# Side-chain replacements in a nanobody against a Bacillus YolD-like protein

The target is a YolD-like family protein from Bacillus.

Target sequence: MKFILPEHNEALRQLHLAKKIERLVLSPEQLEEFEYTIATAMSEDLALNFDLFDNRFVREITGKVGYVDHLRKEFKVKDDRGDTNFIRFADILNVKTP

Starting nanobody, numbered sequentially along the chain: EVQLQASGGGLVQAGGSLRLSCAASRSVIILYDFGWYRQAPGKQRELVASIDSGGSTNYPDSVKGRFAISRDNAENTVYLQMNSLKPEDTAVYYCNTPNLGGREFWGQGTQVTVSS

This is the structural model for those sequences.
């Protein structure tokens, strides 16, 4: 239960500094927890904070999920500045309430 | 895991109405698209209604104007309102949803029998 563990941050820094490695694969349990978190936020019209894999870096987006596109496998998220972001399911490293 | 529970089937005379329900075991249906399917004996399962996460619906011509799919995210339930029922609507009705991980979730079937 360590969502912000030092070893997680260190692993991302090693990706930046040392070599290319493949995207982290979420466990079934993590995916189910993210689904619950996202569904709850959408039902209550709440914003979410996403940590995303972006080509060796972690990128953060905070916003509200407005649409789930199962064909493209992405969320349409409107961020705090009103901009639309398309977040691929496979890029999600973490999601939480702000 | 999401489990689906279909209900509301029964015996009804032609011209009658029924409402089917598909209840999910977890409060996650807002993430999903849903479809209602039916299968008569000896026939292939066919789609009769679909609704996406944004509320957009689609129907084949055989039921358009008679069937209406809806969702109630607060009750975690999807409905199929069936009006002007005909004997050819007799079938076992199923609900289905994909999950975000690509798995499909099927509801248990509920029998609808329309007598002439």
């Amino acid at each position: 239960m360590k969502f912000i563990l030092p070893e997680h941050n260190e692993a991302l820094r090693q990706l930046h500094l040392a070599k290319k490695i493949e995207r982290l694969v979420l466990s079934p349990e993590q995916l189910e927890e993210f689904e619950y978190t996202i569904a709850t936020a959408m039902s209550e019209d709440l914003a979410l904070n996403f940590d995303l894999f972006d080509n060796r870096f972690v990128r953060e987006i905070t916003g509200k999920v407005g649409y789930v596109d199962h064909l493209r496998k992405e969320f349409k998220v409107k961020d705090d500045r009103g901009d639309t972001n398309f977040i691929r399911f496979a890029d999600i490293l973490n999601v939480k309430t702000p | 895991e999401v489990q689906l529970q279909a209900s509301g089937g029964g015996l009804v005379q032609a011209g009658g109405s029924l409402r089917l329900s598909c209840a999910a075991s977890r409060s996650v249906i807002i993430l999903y698209d849903f479809g209602w399917y039916r299968q008569a004996p000896g026939k292939q399962r066919e789609l009769v209604a679909s609704i996406d996460s944004g509320g957009s619906t689609n129907y084949p011509d055989s039921v358009k104007g008679r069937f209406a799919i809806s969702r109630d995210n607060a009750e975690n339930t999807v409905y199929l309102q069936m009006n002007s029922l005909k004997p050819e609507d007799t079938a076992v009705y199923y609900c289905n949803t994909p999950n975000l991980g690509g798995r499909e979730f099927w509801g248990q079937g509920t029998q609808v029998t329309v007598s002439s």

All structures and binding effects described here are computed predictions, and none is a laboratory measurement.

## 1. What does I30R do in CDR1?

Prediction: Computed binding goes down sharply. The binder's I30 rests against A39 and M42, a nonpolar patch on a target helix. With arginine there, the mutant cannot be placed reliably on the target, probably because this patch offers a charged group no partner.

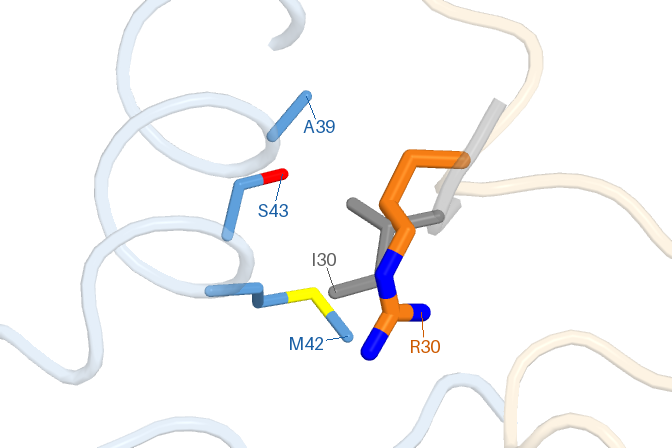
I30R near target A39, M42 and S43, with the old side chain in gray, the new one in orange and target residues in blue. These views use one predicted model apiece and draw its polar contacts as dashes; some don't hold up in repeat predictions, and the text doesn't count them.

## 2. How does S53T affect CDR2?

Prediction: The mutant outperforms the parent in silico. Serine touches V68, on a target strand, and hydrogen-bonds to its backbone. Threonine does both as well, so the contacts alone do not explain the gain, though its extra methyl group may help hold the hydroxyl in position. S53T is carried forward.

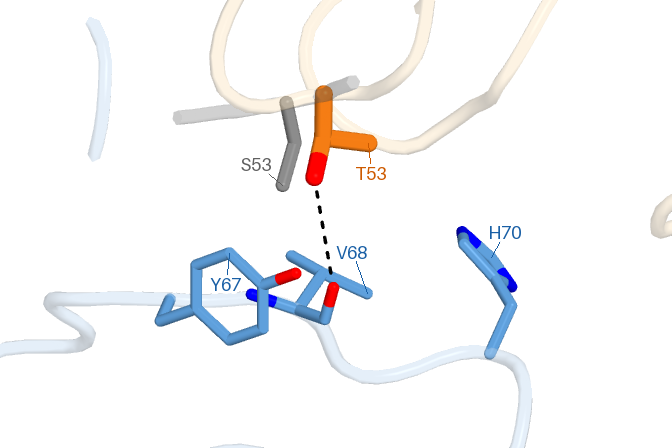
S53T beside target Y67, V68 and H70.

## 3. What happens when I30R is made alongside T53?

Prediction: The replacement is again predicted to be harmful. Isoleucine's contacts with target A39 and M42 give way to an uncertain binding mode. The threonine in CDR2 does not appear to make a charge at position 30 any more suitable.

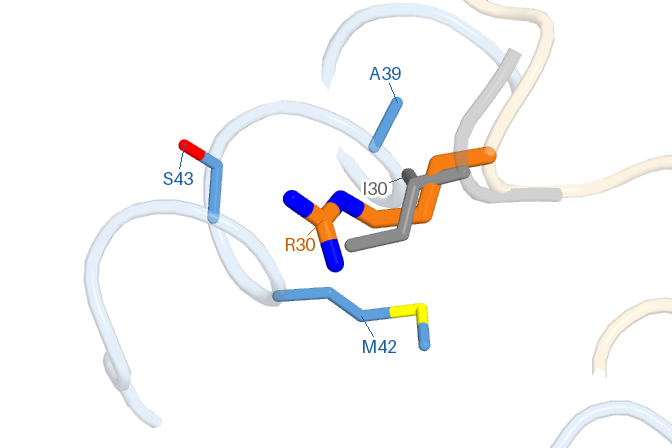
I30R in the T53 background, with target A39, M42 and S43.

## 4. What is the effect of R26P in CDR1?

Prediction: Computed binding goes down. In the parent, R26 lies against target E32, hydrogen-bonds to its backbone and forms a salt bridge with target E35. Proline makes no lasting contact, and the binder's V28 also lets go of E35. Removing a positive charge from this acidic stretch is a likely cause, although proline may also constrain the loop.

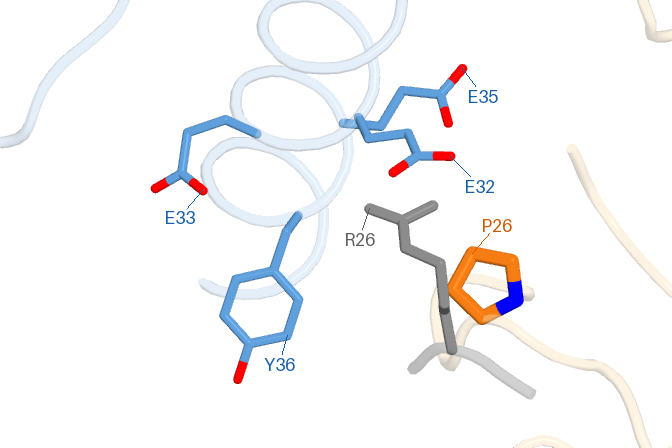
R26P with target E32, E33, E35 and Y36.

## 5. How does V28R fare in CDR1?

Prediction: This mutant does better in silico than its parent. Valine touches target E35 and A39. Arginine keeps A39 and reaches a turn further along the helix, meeting S43 and hydrogen-bonding to it.

The binder's other contacts adjust too. L31 gains target V68, I30 leaves A39, R26 loses its E35 salt bridge and its packing against E32, and E1 comes up against the similarly negative E32. The longer reach and new contacts may outweigh those costs. V28R joins S53T in the parent.

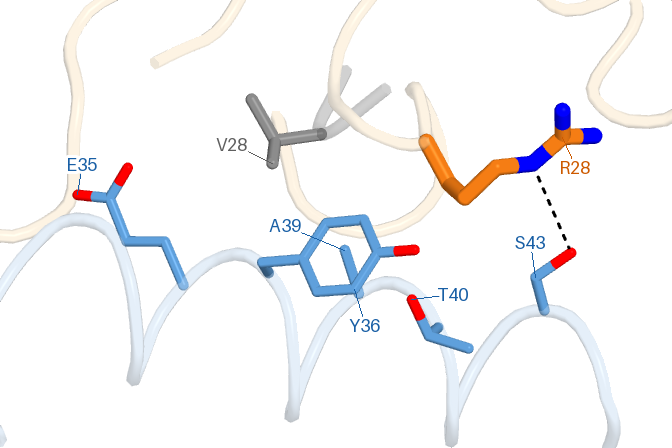
V28R with target E35, Y36, A39, T40 and S43.

## 6. What comes of S27D in CDR1?

Prediction: Computed binding falls steeply. Serine only grazes target A39, and aspartate has no stable partner. Nearby, the binder's R28 gains T40, I30 trades S43 for A39, and E1 moves off target E32. So large a loss from so marginal a contact suggests that serine matters mainly to the loop's shape.

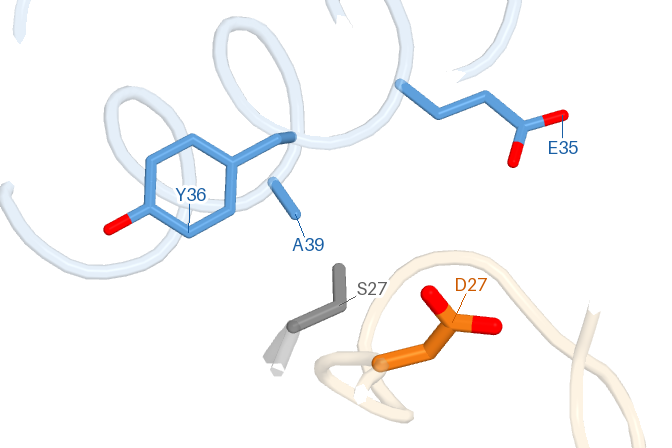
S27D near target E35, Y36 and A39.

## 7. And what about S27E?

Prediction: The mutant underperforms the parent in silico. Glutamate gives up serine's faint contact with target A39, and the nanobody settles in a different position. Its I30, Y32 and D52 pick up target A39, H70 and Y67, respectively, while R28 stops resting against S43 and E1 leaves E32. As with aspartate, the effect seems to travel through neighboring residues.

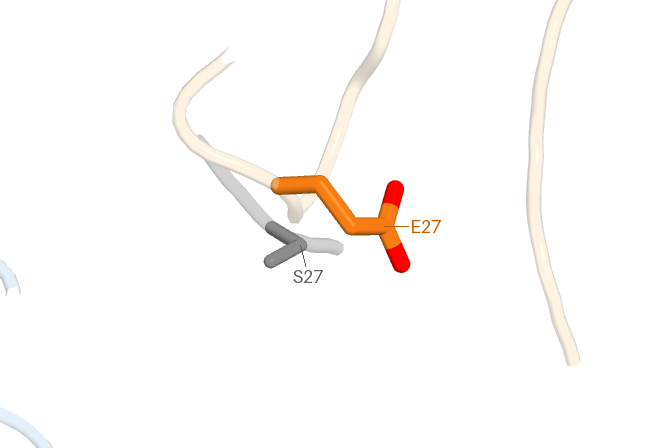
S27E with the old binder overlaid on the new pose and no target residue near enough to show.

## 8. What does L31M change in CDR1?

Prediction: The replacement is predicted to be very harmful. The binder's L31 spans E35 and A39 on the target helix and V68 and F75 on the strands, while its backbone hydrogen-bonds to H70. Methionine keeps most of this and adds I38 and M42, but loses V68.

Three other binder contacts disappear: E1 with target E32, N99 with E35, and L100 with F75. Branched leucine may fit this hollow in a way that a flexible, unbranched chain does not.

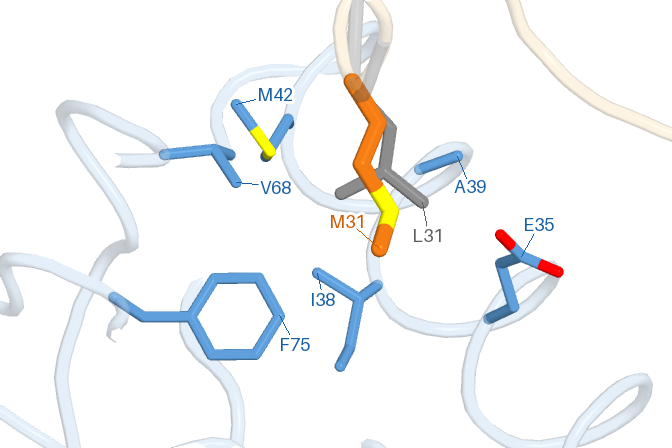
L31M among target E35, I38, A39, M42, V68 and F75.

## 9. How does position 30 respond to I30F?

Prediction: Computed binding drops a long way. In this parent, isoleucine sits against target M42 and S43, whereas the phenylalanine mutant has no dependable modelled placement. Taken with the arginine results, this suggests the site needs a compact side chain as well as a nonpolar one.

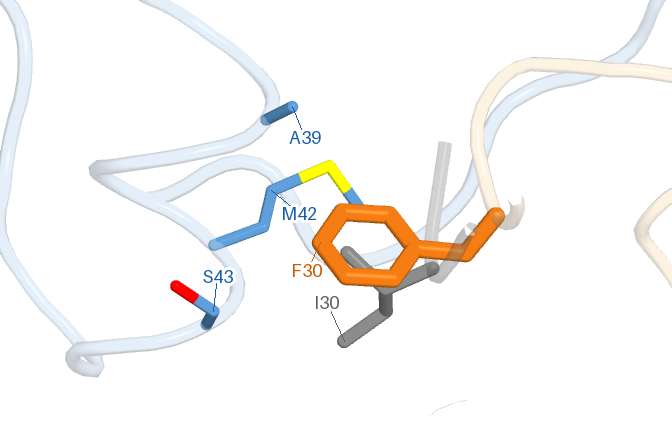
I30F near target A39, M42 and S43.

## 10. What follows from N99Y in CDR3?

Prediction: The mutant badly underperforms in silico. Asparagine lies against target E35, while tyrosine meets H70 instead. The binder's neighboring L100 loses both its backbone hydrogen bond to E35 and its contact with F75, and R28 slips off S43. The bulky ring probably pulls L100 out of its seat.

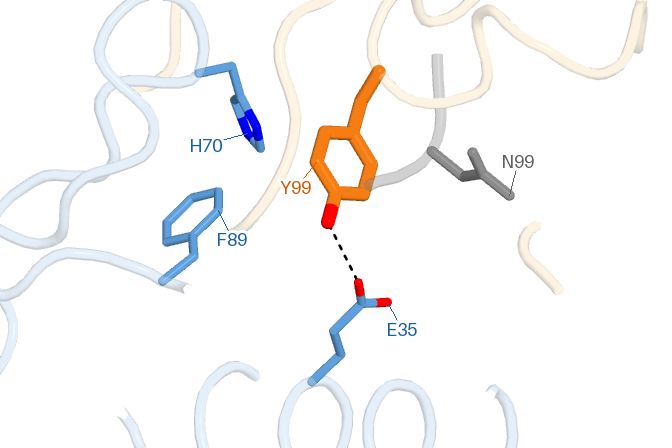
N99Y with target E35, H70 and F89, the old binder overlaid on the new pose.

## 11. What is the result of L31R in the binder?

Prediction: Computed binding goes far down. Leucine's contacts with target E35, A39, V68 and F75, and its backbone bond to H70, give way to a complex too uncertain to interpret. Although E35 is close by, arginine would probably have to push its charge into a largely nonpolar hollow shaped for leucine.

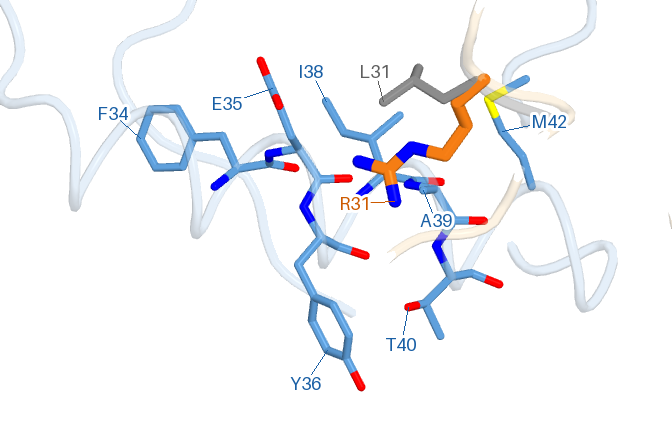
L31R overlaid on the parent's pose, with target F34, E35, Y36, I38, A39, T40 and M42.

## 12. How does R28I compare with the parent?

Prediction: It is predicted to be strongly harmful. Isoleucine touches target Y36 and A39 but lacks arginine's contact and hydrogen bond with S43. The binder's I30 also moves from S43 to A39 and E1 leaves E32, while R26 gains a salt bridge to E32 and Y32 meets H70. Since valine also trails arginine here, the position seems to prefer a long, polar-tipped side chain to a branched hydrophobic one.

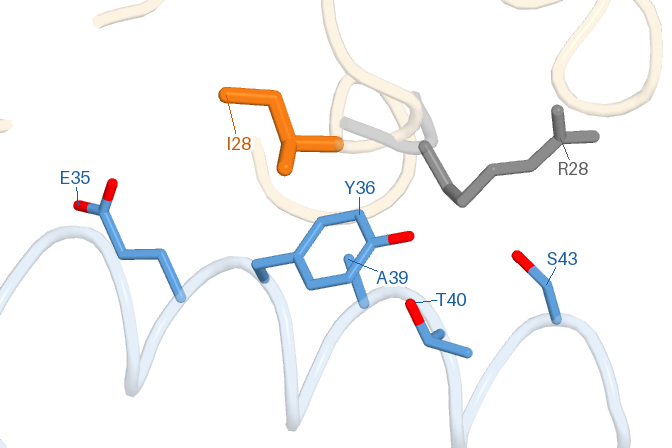
R28I with target E35, Y36, A39, T40 and S43.

## 13. What does L100K do in CDR3?

Prediction: The mutant falls far behind the parent in silico. The binder's L100 nestles among target L31, E35, F75 and F89, with a backbone hydrogen bond to E35. Lysine leaves the binding mode unresolved, plausibly because burying a charge among a leucine and two phenylalanines is costly.

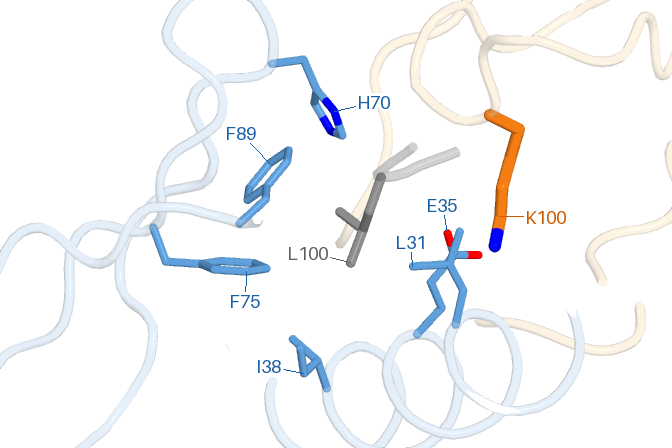
L100K overlaid on the parent's pose, with target L31, E35, I38, H70, F75 and F89.

## 14. What difference does S27V make?

Prediction: Computed binding goes down heavily. Valine does not maintain even serine's light touch on target A39. The binder's I30 gains A39, but E1 and N99 stop resting against E32 and E35, respectively. Valine is neutral, so charge alone cannot explain the losses at position 27, and the loop may need serine's small size.

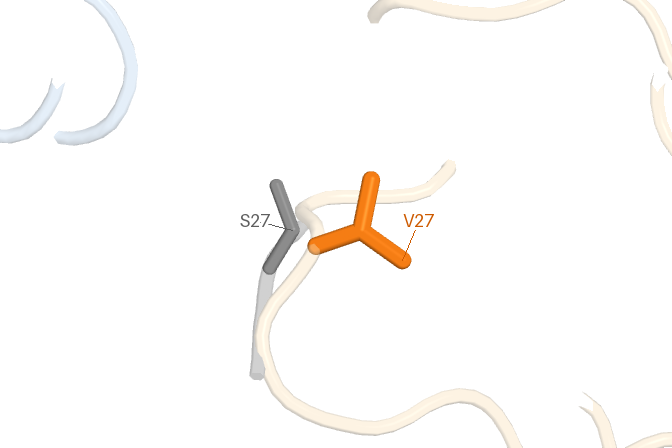
S27V with the old binder overlaid on the new pose and no target residue within drawing range.

## 15. How does Y32N play out in CDR1?

Prediction: The mutant underperforms in silico. The binder's Y32 hydrogen-bonds to target E35, while asparagine merely brushes H70, and I30 slides from S43 to A39. Asparagine can donate hydrogen bonds too, but it is probably too short to reach the glutamate.

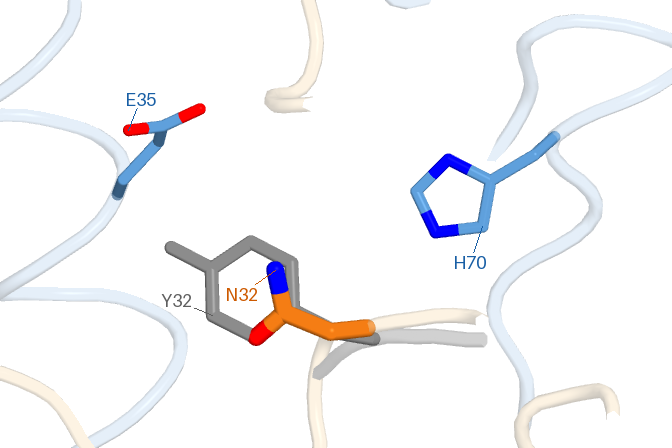
Y32N with target E35 and H70.

## 16. What happens with L100I?

Prediction: Computed binding goes down. Isoleucine keeps target E35, F75 and F89 and the backbone bond to E35, and the binder's N99 adds a hydrogen bond to E35. What goes missing is the contact with target L31. Branching closer to the backbone seems to leave that part of the pocket unfilled.

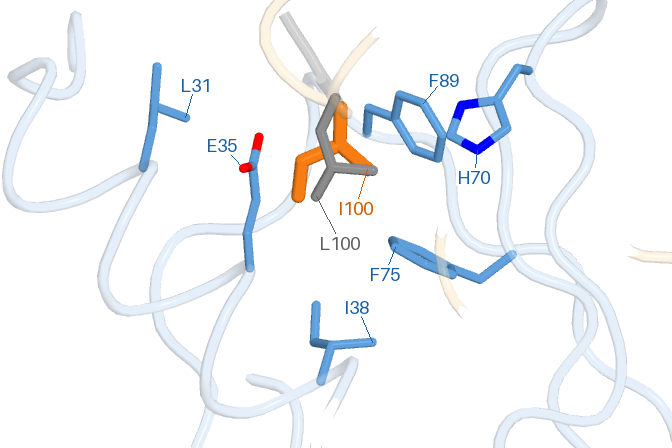
L100I among target L31, E35, I38, H70, F75 and F89.

## 17. How does T53L affect CDR2?

Prediction: The replacement is predicted to do severe harm. Threonine hydrogen-bonds to the backbone of target V68, and with leucine no trustworthy arrangement of the complex emerges. Serine and threonine both offer a hydroxyl on a short side chain, so the missing hydroxyl, the added bulk or both could be responsible.

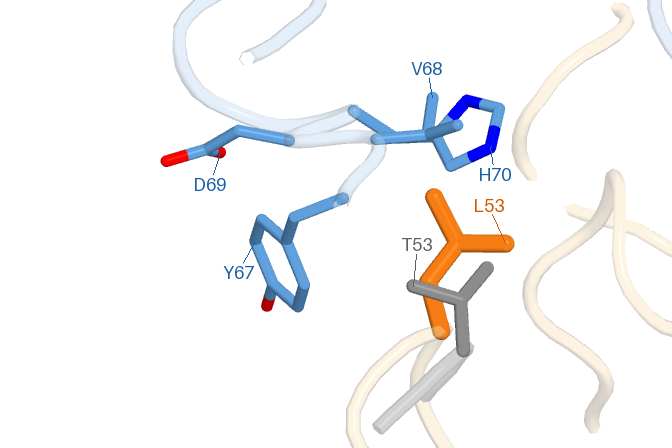
T53L overlaid on the parent's pose, with target Y67, V68, D69 and H70.

## 18. What is the effect of P98L in CDR3?

Prediction: Computed binding goes up. Neither proline nor leucine is in consistent contact with the target. Elsewhere, the binder's R28 and I30 no longer rest against target S43, and N99 leaves E35. The contacts do not account for the gain, though removing proline may let CDR3 relax. P98L is kept.

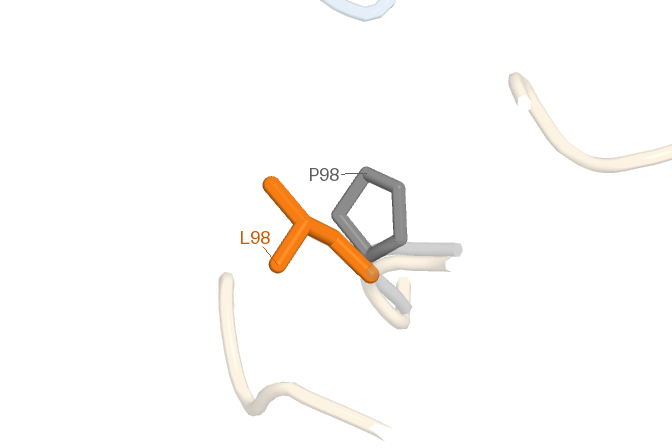
P98L, with no target residue close enough to appear.

## The resulting design

The best design combines V28R, S53T and P98L. It far outperforms the starting nanobody in silico, and its interface is modelled with confidence.

Final sequence: EVQLQASGGGLVQAGGSLRLSCAASRSRIILYDFGWYRQAPGKQRELVASIDTGGSTNYPDSVKGRFAISRDNAENTVYLQMNSLKPEDTAVYYCNTLNLGGREFWGQGTQVTVSS

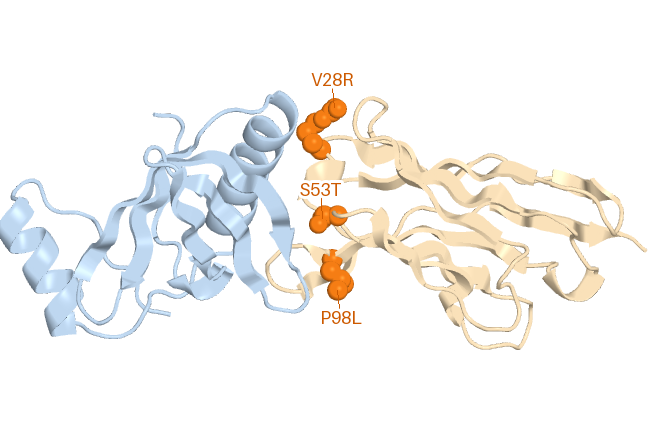
The final complex, with the target in pale blue, the binder in pale orange and side chains that differ from the start as orange spheres.

## What the predictions favor for this target

The predictions favor two binder leucines at the center of the interface. L31 bridges the target's helix (E35, A39) and strands (V68, F75), while L100 fills the pocket of target L31, E35, F75 and F89. Their backbones hydrogen-bond to H70 and E35, respectively. Shape appears to matter, since even methionine at 31 or isoleucine at 100 lowers computed binding.

Around this core, the models prefer a compact hydrophobe at binder position 30 against target M42, tyrosine at 32 to reach E35, and threonine at 53 to bond with the V68 backbone. Arginine is favored at 28, beside A39, although its bond to S43 is absent from the final model. Away from the main contacts, serine at 27 and leucine at 98 are preferred, possibly for their effects on loop shape.

The predictions argue against positive charges at binder positions 30, 31 and 100, aromatic rings at 30 and 99, a large hydrophobe at 53, and proline in place of R26.